# Reshaping a nanobody against a RelE/ParE family toxin

We begin with a nanobody modelled against a strand and neighbouring helices of its target, a type II toxin-antitoxin system RelE/ParE family toxin from Bacteroidales.

Starting design: EVQLVESGGGLVQPGGSLRLSCAASGFLFRIYSMSWVRQAPGKGLEWVATIDPKGNEKDYVDSVKGRFTISRDNAKKSLYLQMNSLRAEDTAVYYCAASQTLSPGYGFYYDYRGQGTLVTVSS

Target: MQTCEIRILPEAEDFLSILPQTLVKEGYLSTYEAAEKIVDDIVDFISQLPNVPHYKIADSLAYHFAYLGVDIEYAFFRRKSARKTTWYVFFEQNQGRILVKHITNNWVEGQYIR

Predicted complex (target, then binder):
Amino acid sequence: MQTCEIRILPEAEDFLSILPQTLVKEGYLSTYEAAEKIVDDIVDFISQLPNVPHYKIADSLAYHFAYLGVDIEYAFFRRKSARKTTWYVFFEQNQGRILVKHITNNWVEGQYIR
Amino acid sequence: EVQLVESGGGLVQPGGSLRLSCAASGFLFRIYSMSWVRQAPGKGLEWVATIDPKGNEKDYVDSVKGRFTISRDNAKKSLYLQMNSLRAEDTAVYYCAASQTLSPGYGFYYDYRGQGTLVTVSS
């Protein structure tokens, strides 16, 4: 197991930046503090990407994620406090670097992920 | 728009103290390692100090260890440098810089850099 560089690219960073406000505004959480903990958990999971299983997008569904590039992989996790929500992290892996390109969940894009 | 705005520079006598601040906006401050770098008149850039995203690990160039303290406040999106026991050789423009680093042992390079604040240490 090797340490590797992990970088969150601009689209994924922007998603994380607006996520707390979105979650509170849409009524999923009552406080920004609770929403910020979700961002913390996602960032902690990203830091562990070298140590979790990686999956490839099935060919039949690759069209939806084609804009992310070729050889895109993903990993996922569920928070203990919210087991109905699966968070997906899409990344490219190249020469000891992991580039996080897209972050989503099963409520938004689950139909395109197996 | 990304902005890093330094403040707190000025003229101070040797042995004095200054506290520099850097206000960040336009990026997710909490996932970036933050650094202070400085440029003395007629010289190149010198790294001064770095603090990790969570504020747990701090590192300093040898010449400032024990005199300077780096800190951050993620809620205020702000970076600080407390400079004590200032010396003439500390005279420089001090810049705030950000680099995204999510795992140890790889790549410290600056994604963003501010305009700088001048510190002059003179009798």
């Amino acid at each position: 197991m090797q340490t590797c560089e992990i970088r969150i690219l601009p689209e994924a960073e922007d998603f994380l930046s607006i996520l707390p406000q979105t979650l509170v505004k849409e009524g999923y959480l009552s406080t920004y503090e609770a929403a910020e903990k979700i961002v913390d958990d996602i960032v902690d999971f990203i830091s562990q990407l070298p140590n979790v299983p990686h999956y490839k997008i099935a060919d039949s569904l690759a069209y939806h994620f084609a804009y992310l590039g070729v050889d895109i992989e993903y990993a996922f996790f569920r928070r203990k406090s919210a087991r109905k929500t699966t968070w997906y992290v899409f990344f490219e892996q190249n020469q000891g670097r992991i580039l996080v390109k897209h972050i989503t969940n099963n409520w938004v894009e689950g139909q395109y992920i197996r | 728009e990304v902005q890093l705005v330094e403040s707190g520079g000025g003229l101070v006598q040797p042995g004095g103290s200054l506290r520099l601040s850097c206000a960040a906006s336009g990026f997710l401050f909490r996932i970036y390692s933050m650094s202070w770098v400085r440029q003395a008149p007629g010289k190149g850039l010198e790294w001064v100090a770095t603090i990790d995203p969570k504020g747990n690990e701090k590192d300093y160039v040898d010449s400032v260890k024990g005199r300077f303290t780096i800190s951050r406040d993620n809620a205020k999106k702000s970076l600080y440098l407390q400079m004590n026991s200032l010396r003439a050789e500390d005279t420089a423009v001090y810049y705030c810089a950000a680099s995204q680093t999510l795992s140890p042992g790889y790549g410290f390079y600056y994604d963003y850099r501010g305009q700088g604040t001048l510190v002059t240490v003179s009798s």

Numbering runs sequentially along each chain, not by an antibody scheme. Every structure and outcome here reflects a prediction of the interface, not a laboratory measurement.

The binder's CDR3 follows the target's N-terminal stretch from Thr3 to Ile8. In CDR1, Leu28, Ile31 and Tyr32 gather around target Glu13. Binder Arg30 forms salt bridges with target Glu36 and Asp40, and Lys54 in CDR2 pairs with target Asp44.

## Variant 1

Phe27Trp + Leu28Ile + Tyr32Gly comes out far behind the starting design in the prediction. All three original CDR1 residues touch target Glu13, with Tyr32 and the Leu28 backbone hydrogen-bonding to it. The variant cannot be placed reliably, so disruption of that cluster is only an inference.

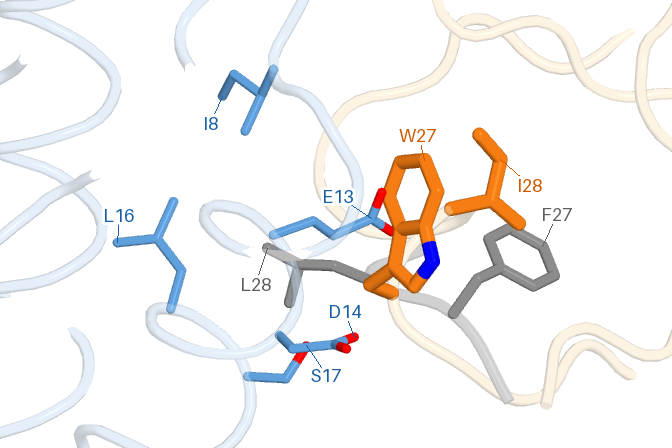
Phe27Trp and Leu28Ile laid onto the earlier pose, with old side chains gray, new ones orange, and target residues including Glu13 and Leu16 blue. Only one of the repeated predictions is pictured each time, with dashes for its possible hydrogen bonds; a bond that most other predictions lack is treated as absent in the text.

## Variant 2

Phe27Arg + Leu28Tyr + Tyr109Met scores far below the start, with no dependable placement. Binder Leu28 originally rests against target Glu13 and Leu16, while the other two make only glancing contact. Tyrosine may be too bulky there, but that edit is not isolated.

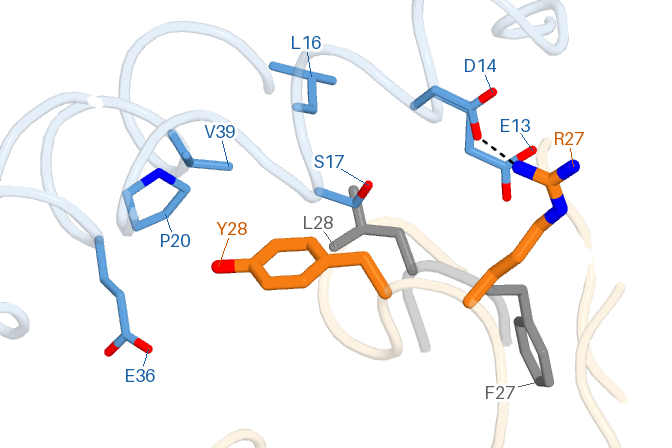
Leu28Tyr and Phe27Arg near target Glu13, Asp14 and Leu16.

## Variant 3

Phe27Arg + Pro104Lys comes out behind the start. Binder Arg27 gains a salt bridge to target Asp14, but Lys104 gives up the proline's contact with target Thr3. Binder Leu28 also loses its backbone hydrogen bond to target Glu13. An attractive new charge pair, it seems, need not repay losses elsewhere.

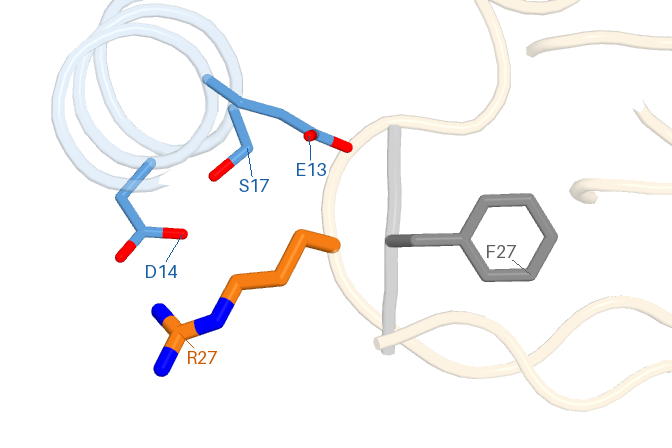
Phe27Arg beside target Glu13, Asp14 and Ser17.

## Variant 4

With Tyr32His + Tyr106Leu + Tyr109Glu, the design falls far behind, and its position becomes uncertain. In the start, binder Tyr32 hydrogen-bonds to target Glu13, Tyr106 bonds to the backbone of target Thr3, and Tyr109 grazes target Arg7. Removing these rings together plausibly costs both packing and polar contacts.

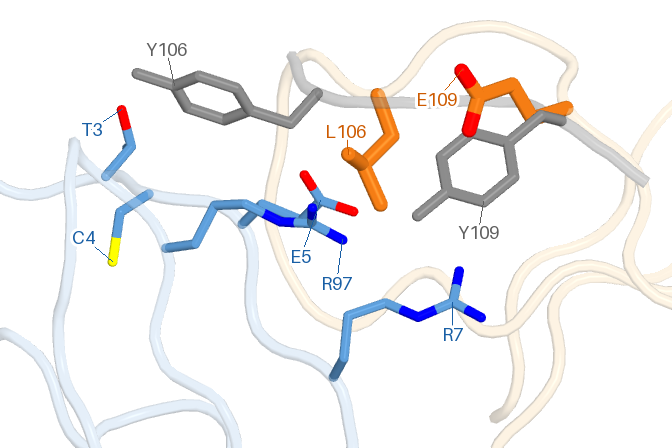
Tyr106Leu and Tyr109Glu near target Thr3, Glu5 and Arg7.

## Variant 5

Tyr32Phe + Ser103Pro scores far below the start. Both edits remove a hydroxyl from a hydrogen-bonding residue: binder Tyr32 engages target Glu13, and Ser103 the backbone of target Cys4. Proline also restricts the loop. Without a trustworthy complex, we cannot separate these effects.

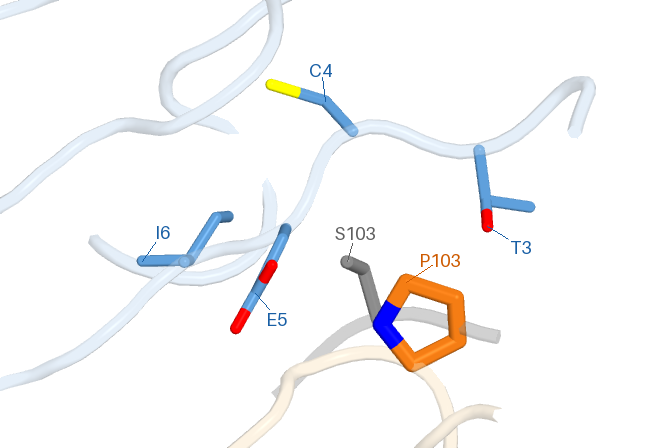
Ser103Pro alongside target Thr3 through Ile6.

## Variant 6

Pro53Ile + Thr101Asn + Ser103Gly comes out ahead and becomes the best design so far. Where binder Thr101 has no lasting contact, Asn101 lies against target Glu5 and hydrogen-bonds to the backbone of target Ile6. Binder Gly103 surrenders the serine's bond to target Cys4, and Ile53 just brushes target Val43.

The neighbours respond too. Binder Leu102 now pairs backbone to backbone with target Ile6, and Gln100 gains a backbone hydrogen bond to target Arg7. Perhaps glycine's flexibility and asparagine's amide help CDR3 settle along the strand, though credit belongs to the three edits jointly.

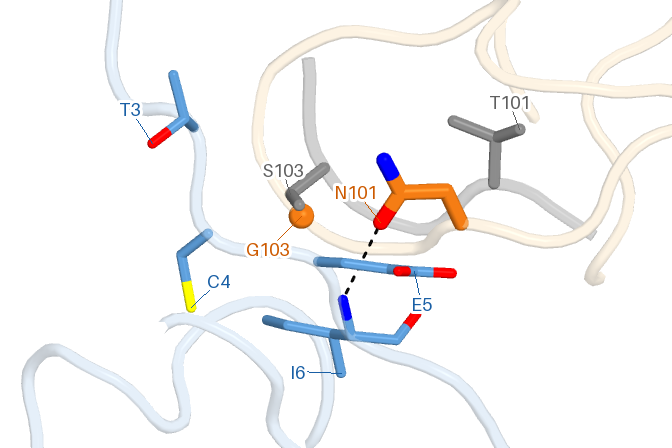
Ser103Gly and Thr101Asn alongside target Cys4, Glu5 and Ile6.

## Variant 7

Pro104Ser scores about level with the best design so far and is not kept. Proline only skims target Cys4, whereas serine, with its backbone NH and hydroxyl, hydrogen-bonds to it. Meanwhile binder Leu102 loses its packing against target Ser47, which may offset the gain.

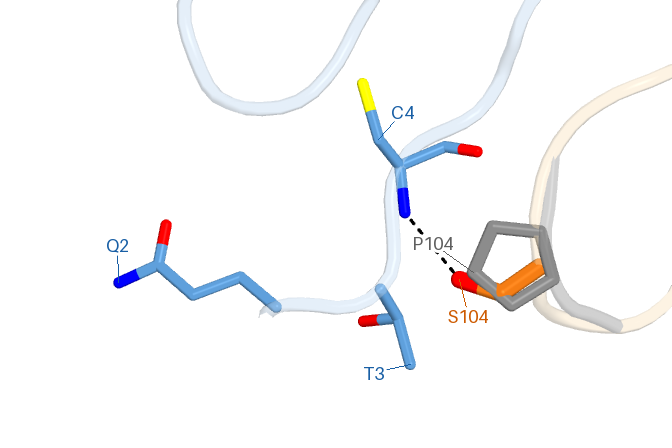
Pro104Ser near target Gln2, Thr3 and Cys4.

## Variant 8

Ile31Val scores above the best design so far, and we carry it forward. Isoleucine in this CDR1 position reaches target Ile8, Glu13 and Val43; the smaller valine keeps only Val43. Binder Leu102 trades packing against target Ser47 for a backbone hydrogen bond to it, while binder Tyr109 loses a hydrogen bond to target Arg7. Trimming the side chain may let the loops seat differently, but the contacts do not clearly explain the improvement.

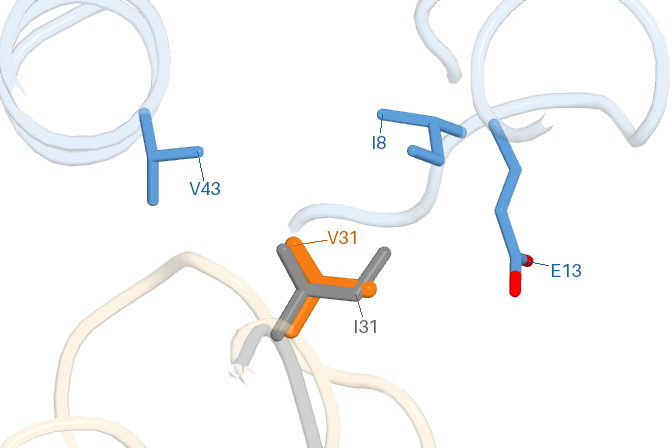
Ile31Val among target Ile8, Glu13 and Val43.

## Variant 9

Arg30Lys + Lys54Arg comes out ahead in the prediction, and both edits join the best design so far. Each preserves a positive charge facing the target's acidic helix. Binder Lys30 retains the salt bridges to target Glu36 and Asp40, though not the packing against Val39. Binder Arg54 still pairs with target Asp44 and adds a hydrogen bond to Ser47. Arginine's broad guanidinium group suits such double duty, although either edit could be responsible.

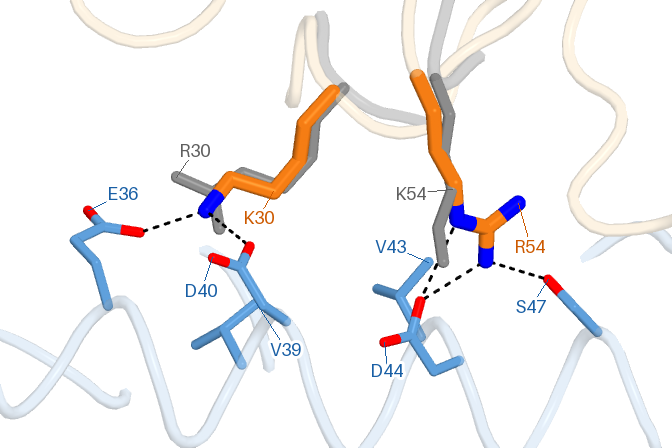
Arg30Lys and Lys54Arg facing target Glu36, Asp40, Asp44 and Ser47.

## Variant 10

Gln100Arg scores below the best design so far. In CDR3, arginine turns glutamine's hydrogen bond with target Glu13 into a salt bridge and stretches across target Ile8, Leu9 and Pro10. However, binder Asn101 lets go of target Glu5 and Ile6, and Leu102 loses its bond to target Ser47. The longer side chain apparently gains at its neighbours' expense.

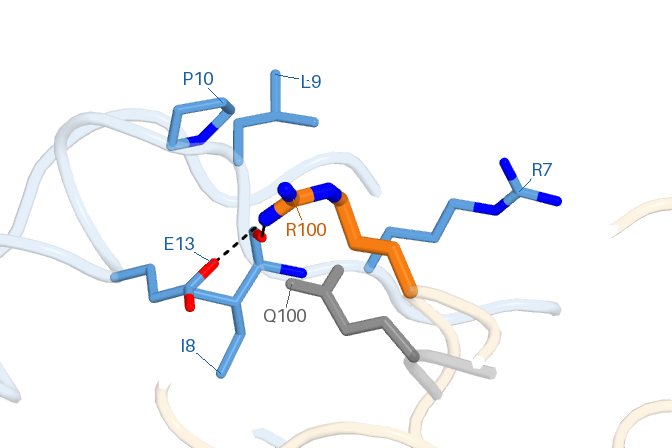
Gln100Arg beside target Arg7 through Pro10, and Glu13.

## Variant 11

Lys30Arg + Asn101Ser + Phe108Tyr lands far behind. Binder Arg30 pairs with target Asp40 and Asp44, leaving Glu36. In CDR3, Ser101 and Tyr108 both lose contact with target Glu5, and the asparagine's bond to target Ile6 disappears. Since earlier designs accommodate Arg30, the CDR3 losses are the likelier cause.

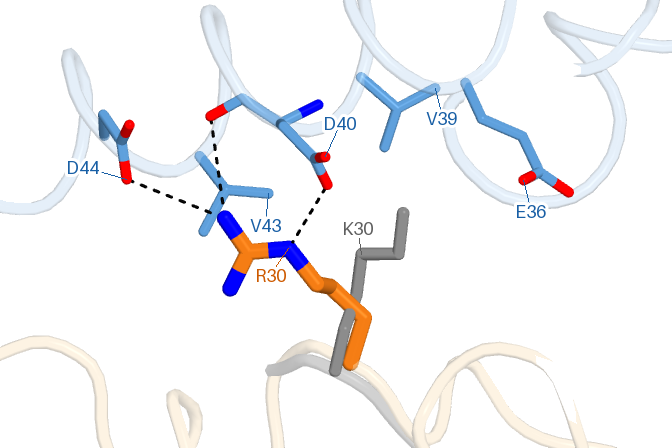
Lys30Arg facing target Glu36, Asp40 and Asp44.

## Variant 12

Gln100Tyr, on its own, scores far below the best design so far and yields no reliable complex. Binder Gln100 hydrogen-bonds with target Arg7, Ile8 and Glu13. Taken with the arginine result, this suggests that the site suits a slender, neutral amide better than a larger group.

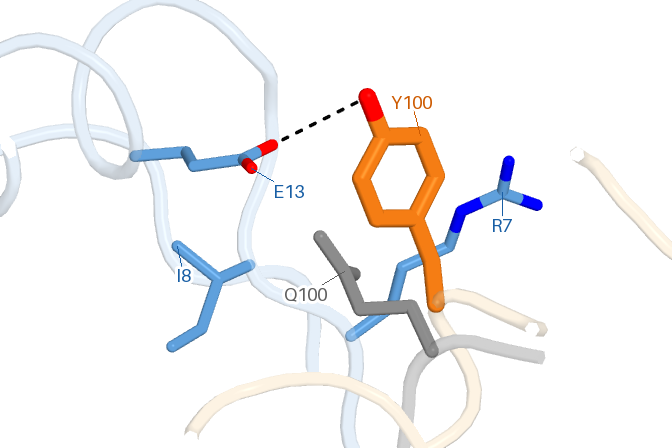
Gln100Tyr near target Arg7, Ile8 and Glu13.

## Variant 13

For Gln100Phe + Asn101Tyr + Gly103Glu, the prediction puts the design far behind, with its placement unresolved. Rings replace the CDR3 amides that hydrogen-bond to the target strand, and an acid replaces the glycine near target Cys4 and Ile6. Crowding, lost bonds or charge repulsion could each contribute.

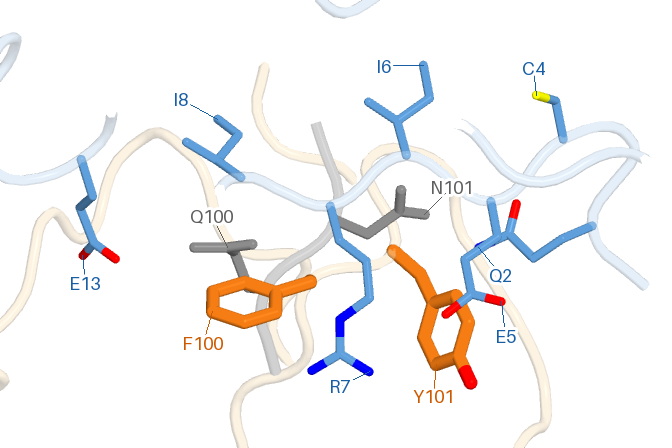
Gln100Phe and Asn101Tyr along target Glu5 through Ile8.

## Variant 14

Asn101Ile + Leu102Val + Tyr109Asp comes out behind the best design so far. Binder Val102 still nestles against target Ile6, Ile8 and Ile46, but lacks leucine's backbone bonds to Ile6 and Ser47. Binder Ile101 and Asp109 lose touch with the target. Hydrophobic contact alone appears not to replace the hydrogen bonding along this strand.

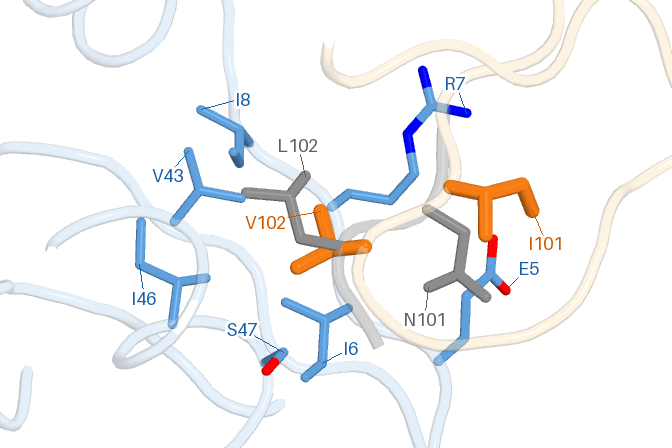
Leu102Val and Asn101Ile near target Glu5, Ile6, Ile8 and Ile46.

## Variant 15

Arg54Thr + Asp111Gly scores far below the best design so far. These edits remove the charges that pair binder Arg54 with target Asp44 and binder Asp111 with target Arg7. No convincing placement remains, suggesting that one or both pairs help orient the nanobody.

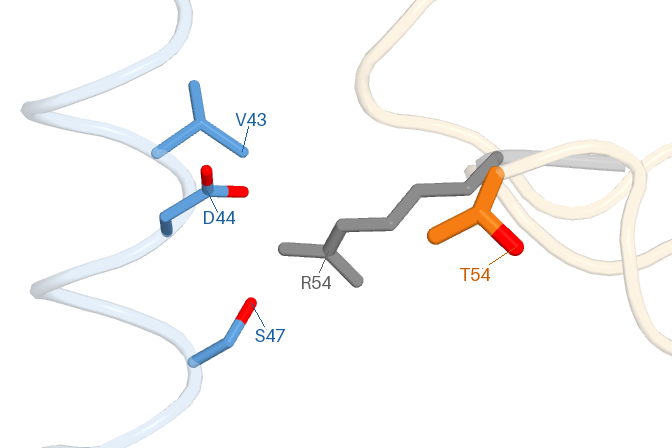
Arg54Thr laid onto the earlier pose, near target Val43, Asp44 and Ser47.

## Variant 16

Gly105Leu comes out behind in the prediction. Neither residue holds a contact with the target, yet binder Leu102 loses its bond to target Ser47, and binder Phe108 leaves target Glu5. The effect is probably indirect, with glycine allowing a CDR3 shape that leucine disfavors.

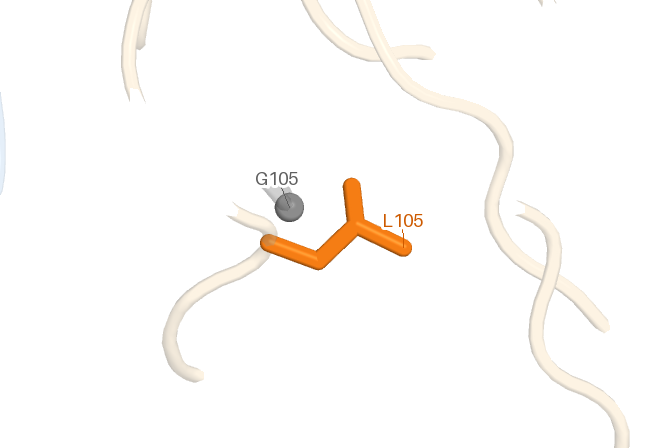
Gly105Leu, with no target residue close enough to draw.

## What this target wants

The overall best is variant 9, carrying Arg30Lys + Ile31Val + Pro53Ile + Lys54Arg + Thr101Asn + Ser103Gly. It scores far above the start, and its interface is confidently predicted.

Final design: EVQLVESGGGLVQPGGSLRLSCAASGFLFKVYSMSWVRQAPGKGLEWVATIDIRGNEKDYVDSVKGRFTISRDNAKKSLYLQMNSLRAEDTAVYYCAASQNLGPGYGFYYDYRGQGTLVTVSS

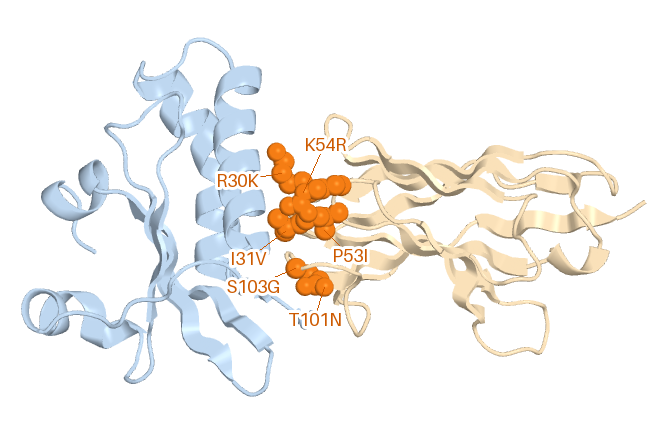
The final complex, with the target pale blue, the binder pale orange, and side chains that differ from the start as orange spheres.

The predictions favor a CDR3 that hydrogen-bonds along the target strand, with amides at binder positions 100 and 101 and leucine at 102 against target Ile6, Ile8 and Ile46. The favored loop has glycines at 103 and 105, with Phe108 against target Glu5 and Asp111 opposite target Arg7.

Toward the acidic helix, they favor positive charges at binder positions 30 and 54, best seen as lysine and arginine together, and a compact valine at 31. Binder Leu28 and Tyr32 hold target Glu13, and every variant altering them falls far behind, though always with other edits present.

Finally, the predictions argue against bulk at binder positions 100 and 105, against stripping away the charge pairs, and against new contacts that cost existing backbone hydrogen bonds.